User: The target is an ATP-binding protein from Streptomycetaceae.

Target sequence: MTVEPAGGPPGTGEELLLRRRFAGVDIPRLRVLVESCAALSGLPEARRGDFVVAMDAVAGNVVQHAGGAGLLVLARTAEELRCRVTDRGPGFTEDVIPDLAPGLNGACRGRGLWLTRLITDRLAVTRGPDGTTVTFAMTLR

Starting minibinder: MEEILRLARKLNRLLTALYYVAPGSPEAREIHRKIDRVWDQIILAYNRMKEDEFLFREYGIPPRRR

The two are predicted to dock like this:
């Protein structure tokens, strides 16, 4: 699945909220920006927290395991808030997300993606010419 | 699942606290240790949940009450 531009033709309904290149130093500010966008989108406080934890896990995974920098795109439709994180690292698929919980020391690459899948409403991993994109989403209704 | 969501919210509070401390400081290192412990708690809670689901599915044993 490729990332669709926000503000596309009138029939798409996807609105861009945030587009930001990031490295590890940027993640604390990115958490604040994403929470603000989630609040403006109408997510209740508990769901905003879950969304921000998911964003941190996915972006942190990029910093630790996929080249240190990435692109975050936050977009919204009438039905869901979507976050896409793209990196140019060596690539991975949903296969790295464990079906069972990771080991207790928690160092594996899939820990963040595993939790994201558990606490959000949708998770997908796609590969494309720009690298690997993780998309996660929460329903707005 | 309720316990996992509670722990995820604790994780969010700890991640937010890192925003207000200097990277590499003793305060940051303590918050990172707390984050690691919360991750362990999440994984243990998940394993308990999956065990409860297995026991109910296979044997009809209801989950333990808190």
């Amino acid at each position: 699945m490729t990332v669709e531009p926000a503000g596309g033709p009138p029939g798409t309904g996807e609105e861009l909220l945030l587009r930001r290149r990031f490295a590890g130093v940027d993640i604390p500010r990115l958490r604040v920006l994403v929470e603000s966008c989630a609040a403006l989108s109408g997510l209740p406080e508990a769901r905003r927290g879950d969304f921000v934890v998911a964003m941190d896990a996915v972006a942190g995974n990029v910093v630790q395991h996929a080249g240190g920098a990435g692109l975050l795109v936050l977009a919204r439709t009438a039905e869901e808030l979507r976050c896409r994180v793209t990196d140019r690292g060596p690539g991975f698929t949903e296969d790295v997300i464990p079906d069972l919980a990771p080991g207790l020391n928690g160092a594996c690459r899939g820990r963040g993606l595993w939790l994201t899948r558990l606490i959000t409403d949708r998770l997908a991993v796609t590969r494309g010419p720009d690298g690997t994109t993780v998309t996660f989403a929460m329903t707005l209704r | 699942m309720e316990e996992i969501l509670r722990l995820a919210r604790k994780l969010n509070r700890l991640l937010t606290a890192l925003y207000y401390v200097a990277p590499g400081s003793p305060e940051a290192r303590e918050i990172h240790r707390k984050i690691d412990r919360v991750w362990d708690q999440i994984i243990l809670a998940y394993n308990r949940m999956k065990e409860d689901e297995f026991l109910f599915r296979e044997y009809g044993i209801p989950p333990r009450r808190r």

All the structures and binding outcomes here are computed predictions, and none comes from an experiment.

In the first round, what do Asp40Ala and Asn47Gln do in the binder's second helix?

Advisor: The pair is predicted to be harmless, with no real gain. Asp40 rests against the target's Leu104, which alanine only grazes, and Gln47 loses a faint touch on target Ala101. Meanwhile, binder Tyr46 picks up target Leu100. Neither original side chain seems essential here, and the starting design remains the template.

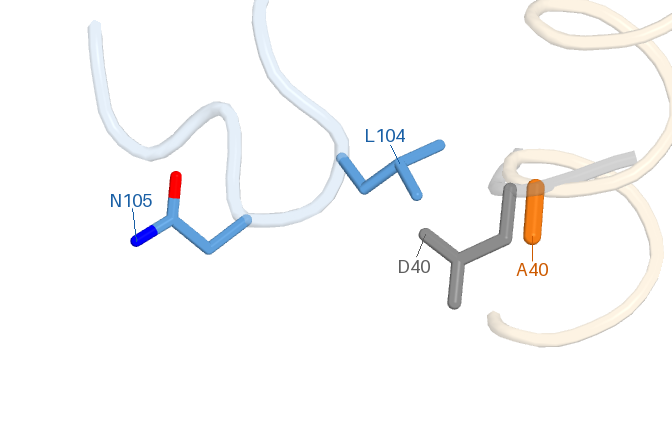
Asp40Ala beside target Leu104 and Asn105, with the old side chain in gray, the new one in orange and target residues in blue. In every panel, a dashed line is a polar contact in that particular model; the discussion ignores those that don't recur across predictions.

User: What about Trp39Glu and Leu44Val, in the same helix?

Advisor: The predicted effect is strongly negative. In the template, Trp39 lies against target Arg111 and Leu115, and Leu44 against target Leu104. The variant cannot be placed reliably on the target. Trading a large ring for a charge and shortening the leucine could both remove nonpolar contact, so neither is carried forward.

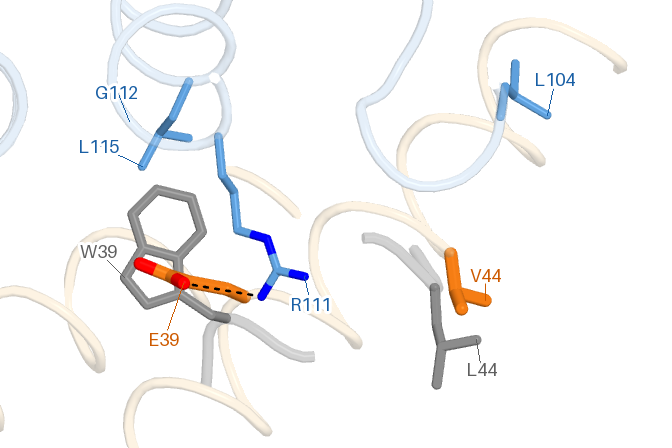
Trp39Glu and Leu44Val with target Leu104, Arg111, Gly112 and Leu115.

User: How do Ile4Leu and Ala8Arg fare in the first helix?

Advisor: Predicted binding is reduced. Ile4 normally meets target Leu118, while Ala8 just brushes target Asp50, Val53 and Ile119. Arginine may be too bulky for that partly hydrophobic spot, but the variant's position is uncertain and the two mutations cannot be separated. The template stays.

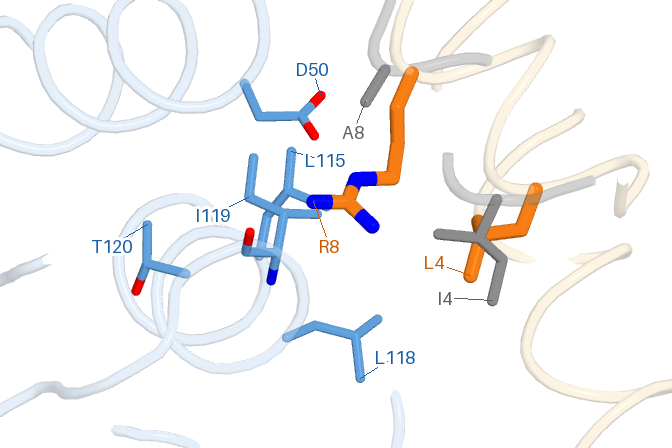
Ala8Arg and Ile4Leu laid onto the earlier design's pose, near target Asp50, Leu115, Leu118 and Ile119.

User: And Leu5Val with Ile42Arg?

Advisor: These are predicted to be very harmful. Leu5, in the first helix, contacts target Ile119, and Ile42, in the second, sits against target Trp114 and Leu115. No dependable binding arrangement emerges for the variant. A charge on that greasy patch is a plausible cause, though valine's shorter reach may matter too. Both are dropped.

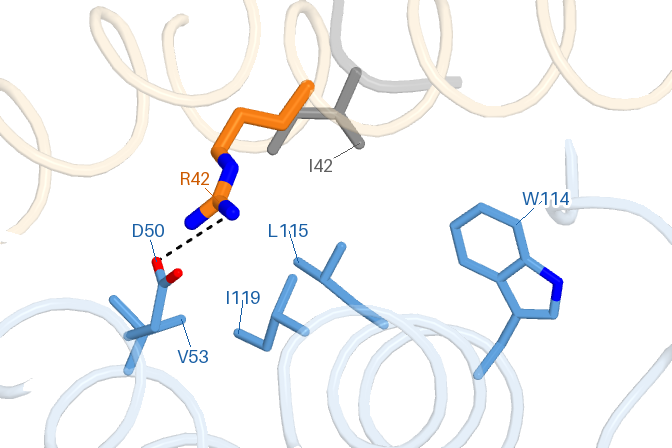
Ile42Arg with target Val53, Trp114, Leu115 and Ile119.

User: What happens with Lys34Arg and Trp39Tyr, both in the second helix?

Advisor: Predicted binding is greatly improved. Position 34 has no consistent contact with the target as either residue. Tyr39 keeps tryptophan's partners, target Arg111 and Leu115, and adds target Gly112. The smaller ring may settle more closely against the target's helix, although this round does not isolate it. Both mutations enter the template.

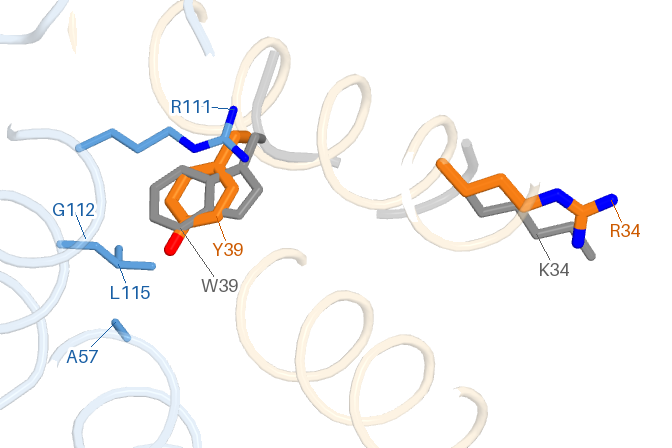
Trp39Tyr and Lys34Arg, shown with target Ala57, Arg111, Gly112 and Leu115.

User: What does Tyr46Val do to that template?

Advisor: It has a large negative predicted effect. From the second helix, Tyr46 spans target Ala101, Trp114 and Leu118, and with valine the binder has no well-defined placement. A short branched side chain probably cannot cover the surface that the ring does. Tyr46 stays.

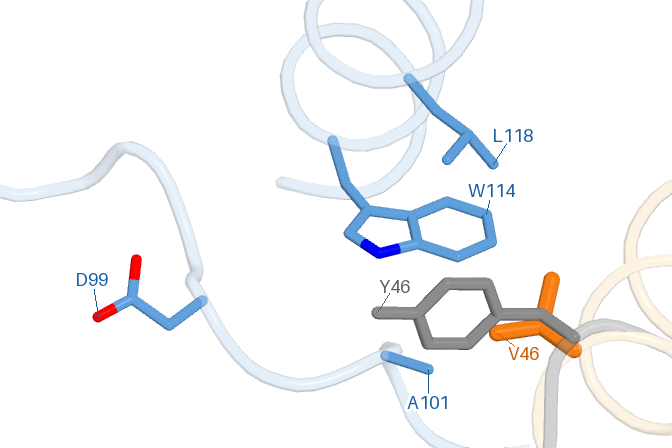
Tyr46Val laid onto the earlier design's pose, with target Asp99, Ala101, Trp114 and Leu118.

User: What about Ala8Arg on its own?

Advisor: Predicted binding is sharply reduced. Arg8 forms a salt bridge with target Asp50 and reaches target Ile119, but the binder shifts. Its Met1 leaves target Leu118, and its Asn12 and Thr16 lose the hydrogen bonds they make to target Arg31 in the template. Accommodating the long side chain apparently costs more than the salt bridge returns, so it is not kept.

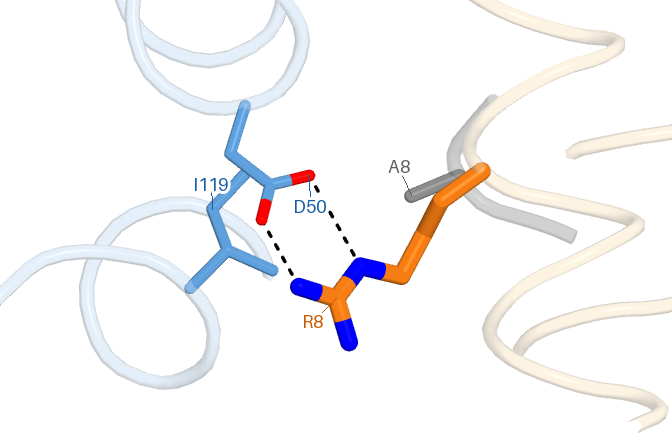
Ala8Arg with target Asp50 and Ile119.

User: How about Asp36Glu and Ile43Tyr in the second helix?

Advisor: The pair is predicted to do serious harm. In the template, Asp36 makes a salt bridge with target Arg111, and Ile43 nestles among target Pro102, Leu104 and Trp114. The variant's placement is unreliable. Glutamate keeps the charge but alters its reach, and tyrosine may be too large for isoleucine's niche. The template is unchanged.

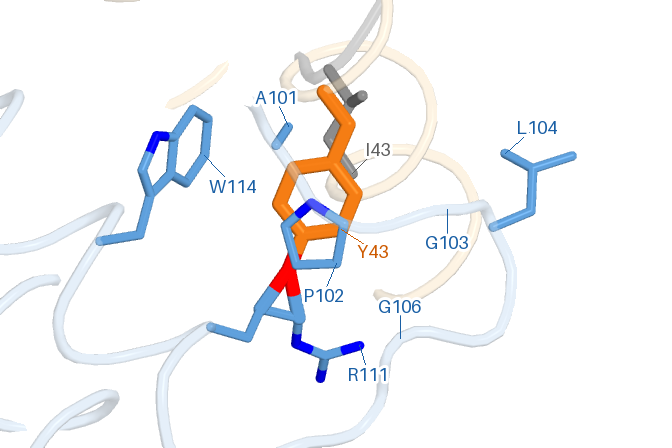
Ile43Tyr with target Ala101, Pro102, Leu104 and Trp114.

User: What if Ala8Ile is combined with the reversal Tyr39Trp?

Advisor: The predicted effect is negative. Ile8 contacts target Val53 and Leu115, and binder Leu15 and Tyr19 gain contacts around target Arg31. However, Trp39 lacks tyrosine's contact with target Gly112, binder Ile42 loses target Leu115, and binder Ile43 loses target Trp114. The larger side chains may ease the second helix away from the target. Neither is kept.

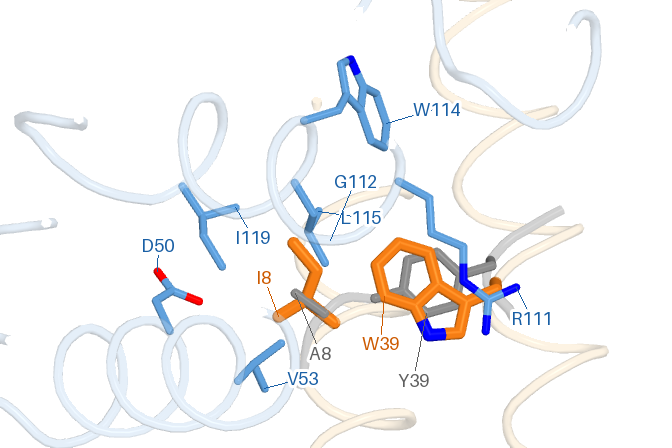
Tyr39Trp and Ala8Ile with target Val53, Arg111, Gly112 and Leu115.

User: What do Leu5Ala and Asn12Thr do in the first helix?

Advisor: They are predicted to be harmful. Ala5 no longer reaches target Ile119. Thr12 touches target Gly49, giving up asparagine's hydrogen bond to target Arg31 and its contact with target Val53. Binder Leu15 picks up that valine, but binder Met1 and Thr16 lose their partners. Both shorter side chains seem to loosen this helix's hold, and the template stays.

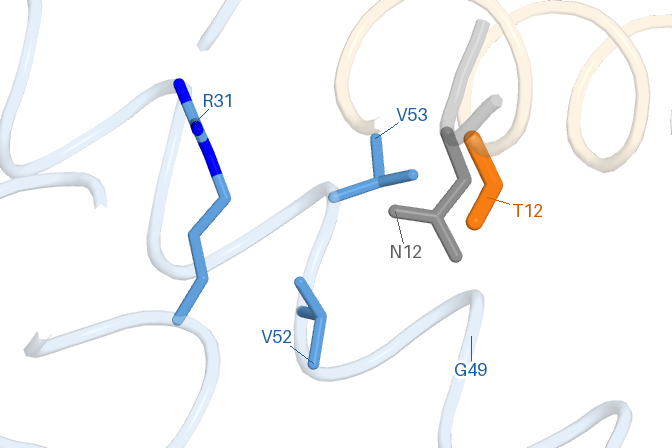
Asn12Thr with target Arg31, Gly49, Val52 and Val53.

User: And Ala8Leu with Asp40Leu?

Advisor: Predicted binding is reduced. Leu8 reaches target Leu115 and Ile119, and binder Leu11 and Leu15 gain contacts. Yet, as with Arg8, binder Met1 leaves target Leu118, and binder Asn12 and Thr16 lose their bonds to target Arg31, which suggests limited room at position 8. Leu40 also gives up aspartate's contact with target Leu104 and its hydrogen bond to the backbone of target Asn105. Either mutation could be responsible, and both are dropped.

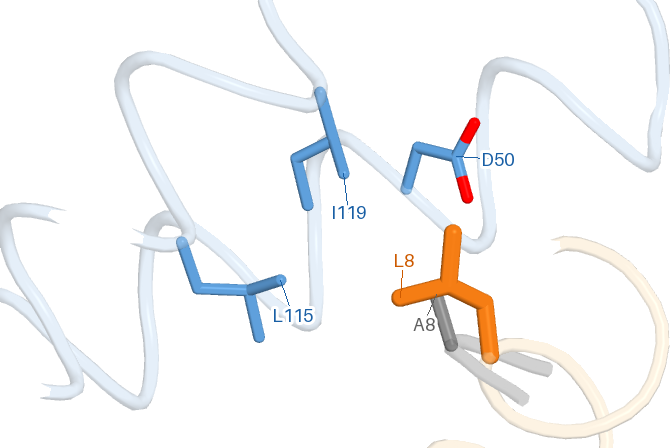
Ala8Leu with target Asp50, Leu115 and Ile119.

User: What comes of Leu11Lys and Tyr46Leu?

Advisor: A steep fall in predicted binding follows, and the variant finds no convincing position. Leu11, in the first helix, lightly touches target Val53 and Leu115, a nonpolar setting that is unlikely to suit lysine. Leu46 removes the ring from target Trp114 and Leu118, as valine does. Either could contribute, and the template stays.

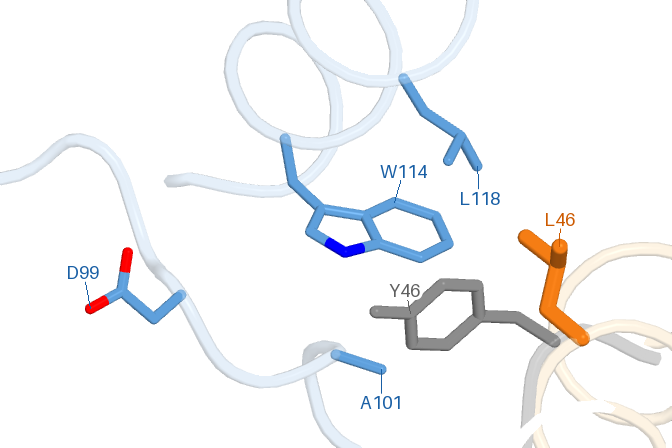
Tyr46Leu laid onto the earlier design's pose, with target Asp99, Ala101, Trp114 and Leu118.

User: What does Ile43Phe do alone?

Advisor: Its predicted effect is strongly negative. Phenylalanine touches target Ala101 but loses isoleucine's contacts with target Pro102, Leu104 and Trp114. Taken with the Tyr43 variant, this suggests a niche that fits a compact branched side chain better than a ring, even a purely hydrophobic one. Ile43 stays.

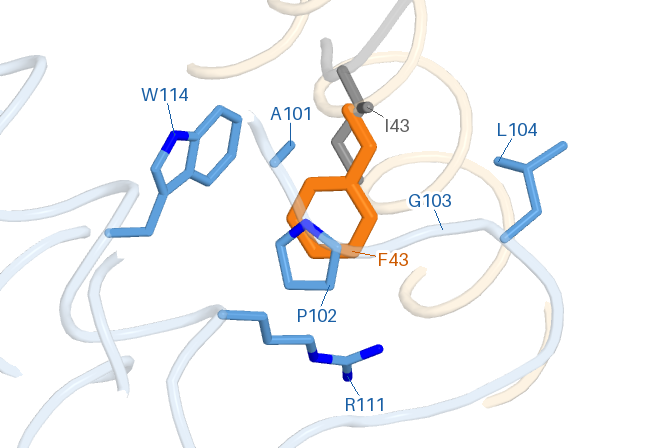
Ile43Phe with target Ala101, Pro102, Leu104 and Trp114.

User: How do Leu5Tyr and Ala8Val fare?

Advisor: Together they are predicted to be helpful. Tyr5 retains target Ile119 and extends to target Asp50. Val8 sits against target Val53 and Ile119, where alanine makes only slight contact, and binder Leu11 now settles against target Val53 too. Valine may fill the gap without displacing the helix, while tyrosine covers more surface. The credit belongs to the pair, and both join the template.

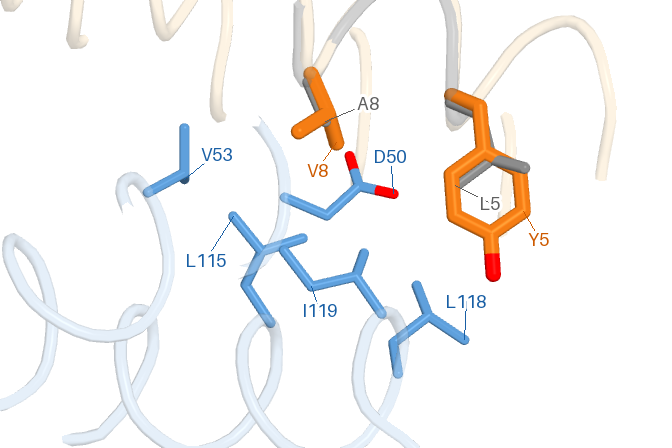
Ala8Val and Leu5Tyr with target Asp50, Val53 and Ile119.

User: From there, what about Tyr39Trp with Asn47Asp?

Advisor: Predicted binding is reduced. Position 47 still only skims target Ala101, and position 39 meets target Arg111 and Leu115 with either ring. Binder Val8 and Leu15 gain contacts, but binder Ile43 loses target Trp114, as in the other reversal. That repetition suggests tryptophan disturbs the second helix's seating, though the added charge could also count. The template stays.

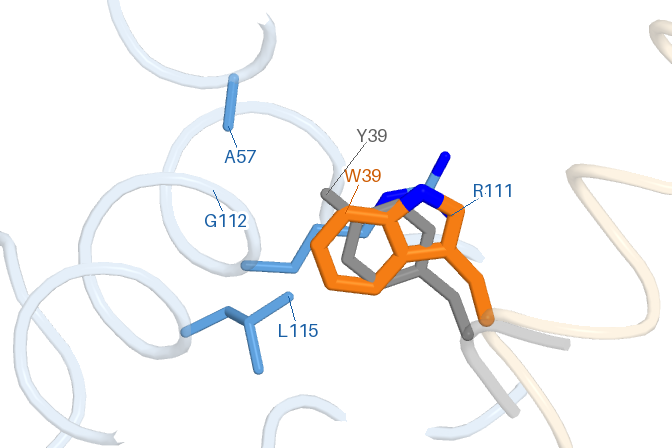
Tyr39Trp with target Ala57, Arg111, Gly112 and Leu115.

User: And Tyr19Met with Tyr46Ile?

Advisor: These are predicted to be highly harmful, leaving no trustworthy model of the complex. Tyr19, in the first helix, normally leans on target Pro28, and Tyr46 covers target Ala101, Trp114 and Leu118. Methionine's share is unknown, but valine, leucine and isoleucine at position 46 all accompany large losses, which points to a need for the ring. Both tyrosines stay.

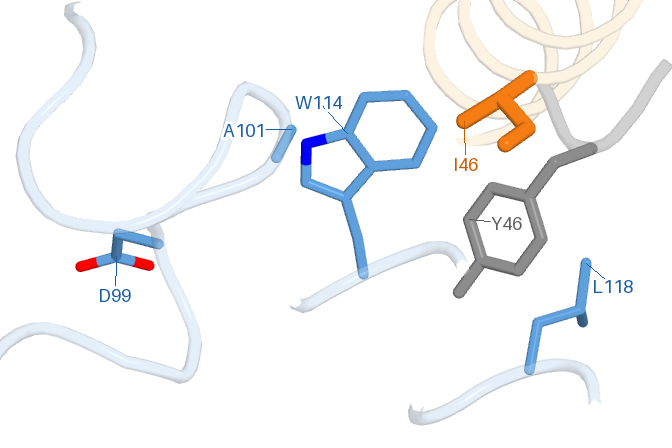
Tyr46Ile with target Asp99, Ala101, Trp114 and Leu118.

User: What do Met1Ile and Ile35Phe do?

Advisor: The predicted effect is negative. At the binder's N-terminus, Ile1 loses methionine's contact with target Leu118, and binder Ile4 loses it too. Phe35, in the second helix, only grazes target Asp56 and Arg111. Binder Asn12 moves from target Arg31 and Val53 to Gly49, while binder Leu15 gains that arginine. The first helix seems to sit less well, and neither mutation is kept.

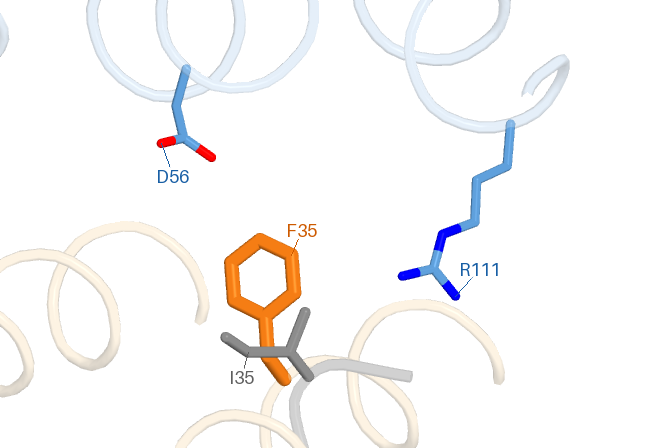
Ile35Phe with target Asp56 and Arg111.

User: What about Tyr20Lys, in the first helix?

Advisor: Predicted binding is improved. Neither residue at position 20 makes a lasting contact with the target, but the neighboring binder Tyr19 gains contacts with target Ile27 and Arg31 and a hydrogen bond to target Asp56. The benefit appears indirect, perhaps because replacing the adjacent ring lets Tyr19 settle differently. Lys20 enters the template.

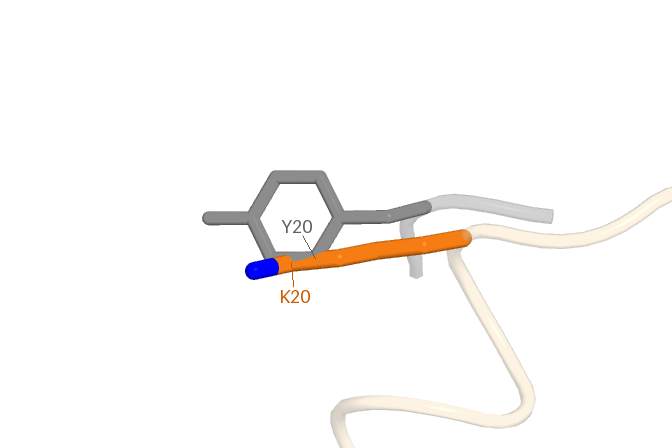
Tyr20Lys, with no target residue close enough to be drawn.

User: Which design comes out best overall?

Advisor: It is this template, carrying Leu5Tyr, Ala8Val, Tyr20Lys, Lys34Arg and Trp39Tyr. Its predicted binding is greatly improved over the start, and its interface is modelled with confidence.

Final sequence: MEEIYRLVRKLNRLLTALYKVAPGSPEAREIHRRIDRVYDQIILAYNRMKEDEFLFREYGIPPRRR

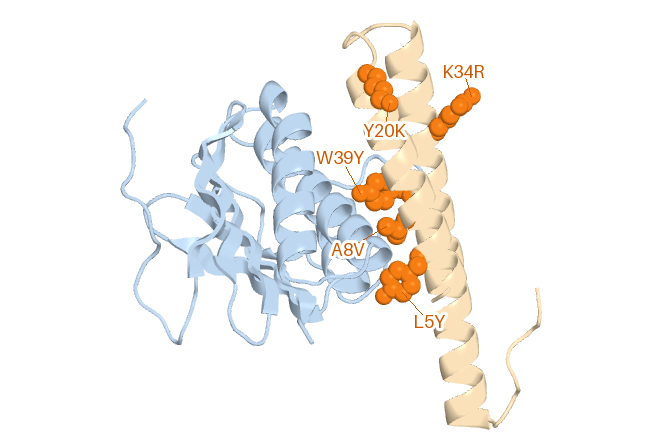
The whole final complex, with the target in pale blue, the binder in pale orange and side chains that differ from the start as orange spheres.

User: What does this target want from a binder?

Advisor: The predictions favor a closely fitted, largely hydrophobic face across both helices. The clearest preferences are in the second: an aromatic Tyr46 against target Trp114 and Leu118, and a compact Ile43 among target Pro102, Leu104 and Trp114. Mutations made in pairs also support tyrosine over tryptophan at binder position 39, beside target Arg111 and Leu115, and nonpolar residues at binder positions 42 and 44.

On the first helix, the predictions favor Tyr5 together with a modestly sized Val8 near target Val53 and Ile119, while binder Met1 and Ile4 cover target Leu118. Polar contacts complete the modelled interface: binder Asn12 and Thr16 bond to target Arg31, binder Tyr19 to target Asp56, and binder Asp36 to target Arg111. Just outside it, lysine is favored over tyrosine at binder position 20.

The predictions argue against aliphatic replacements at binder position 46, rings at 43 and long side chains at 8, and less directly against charges at 11, 39 and 42. A new contact, even a salt bridge, tends not to help when it comes with the loss of existing ones.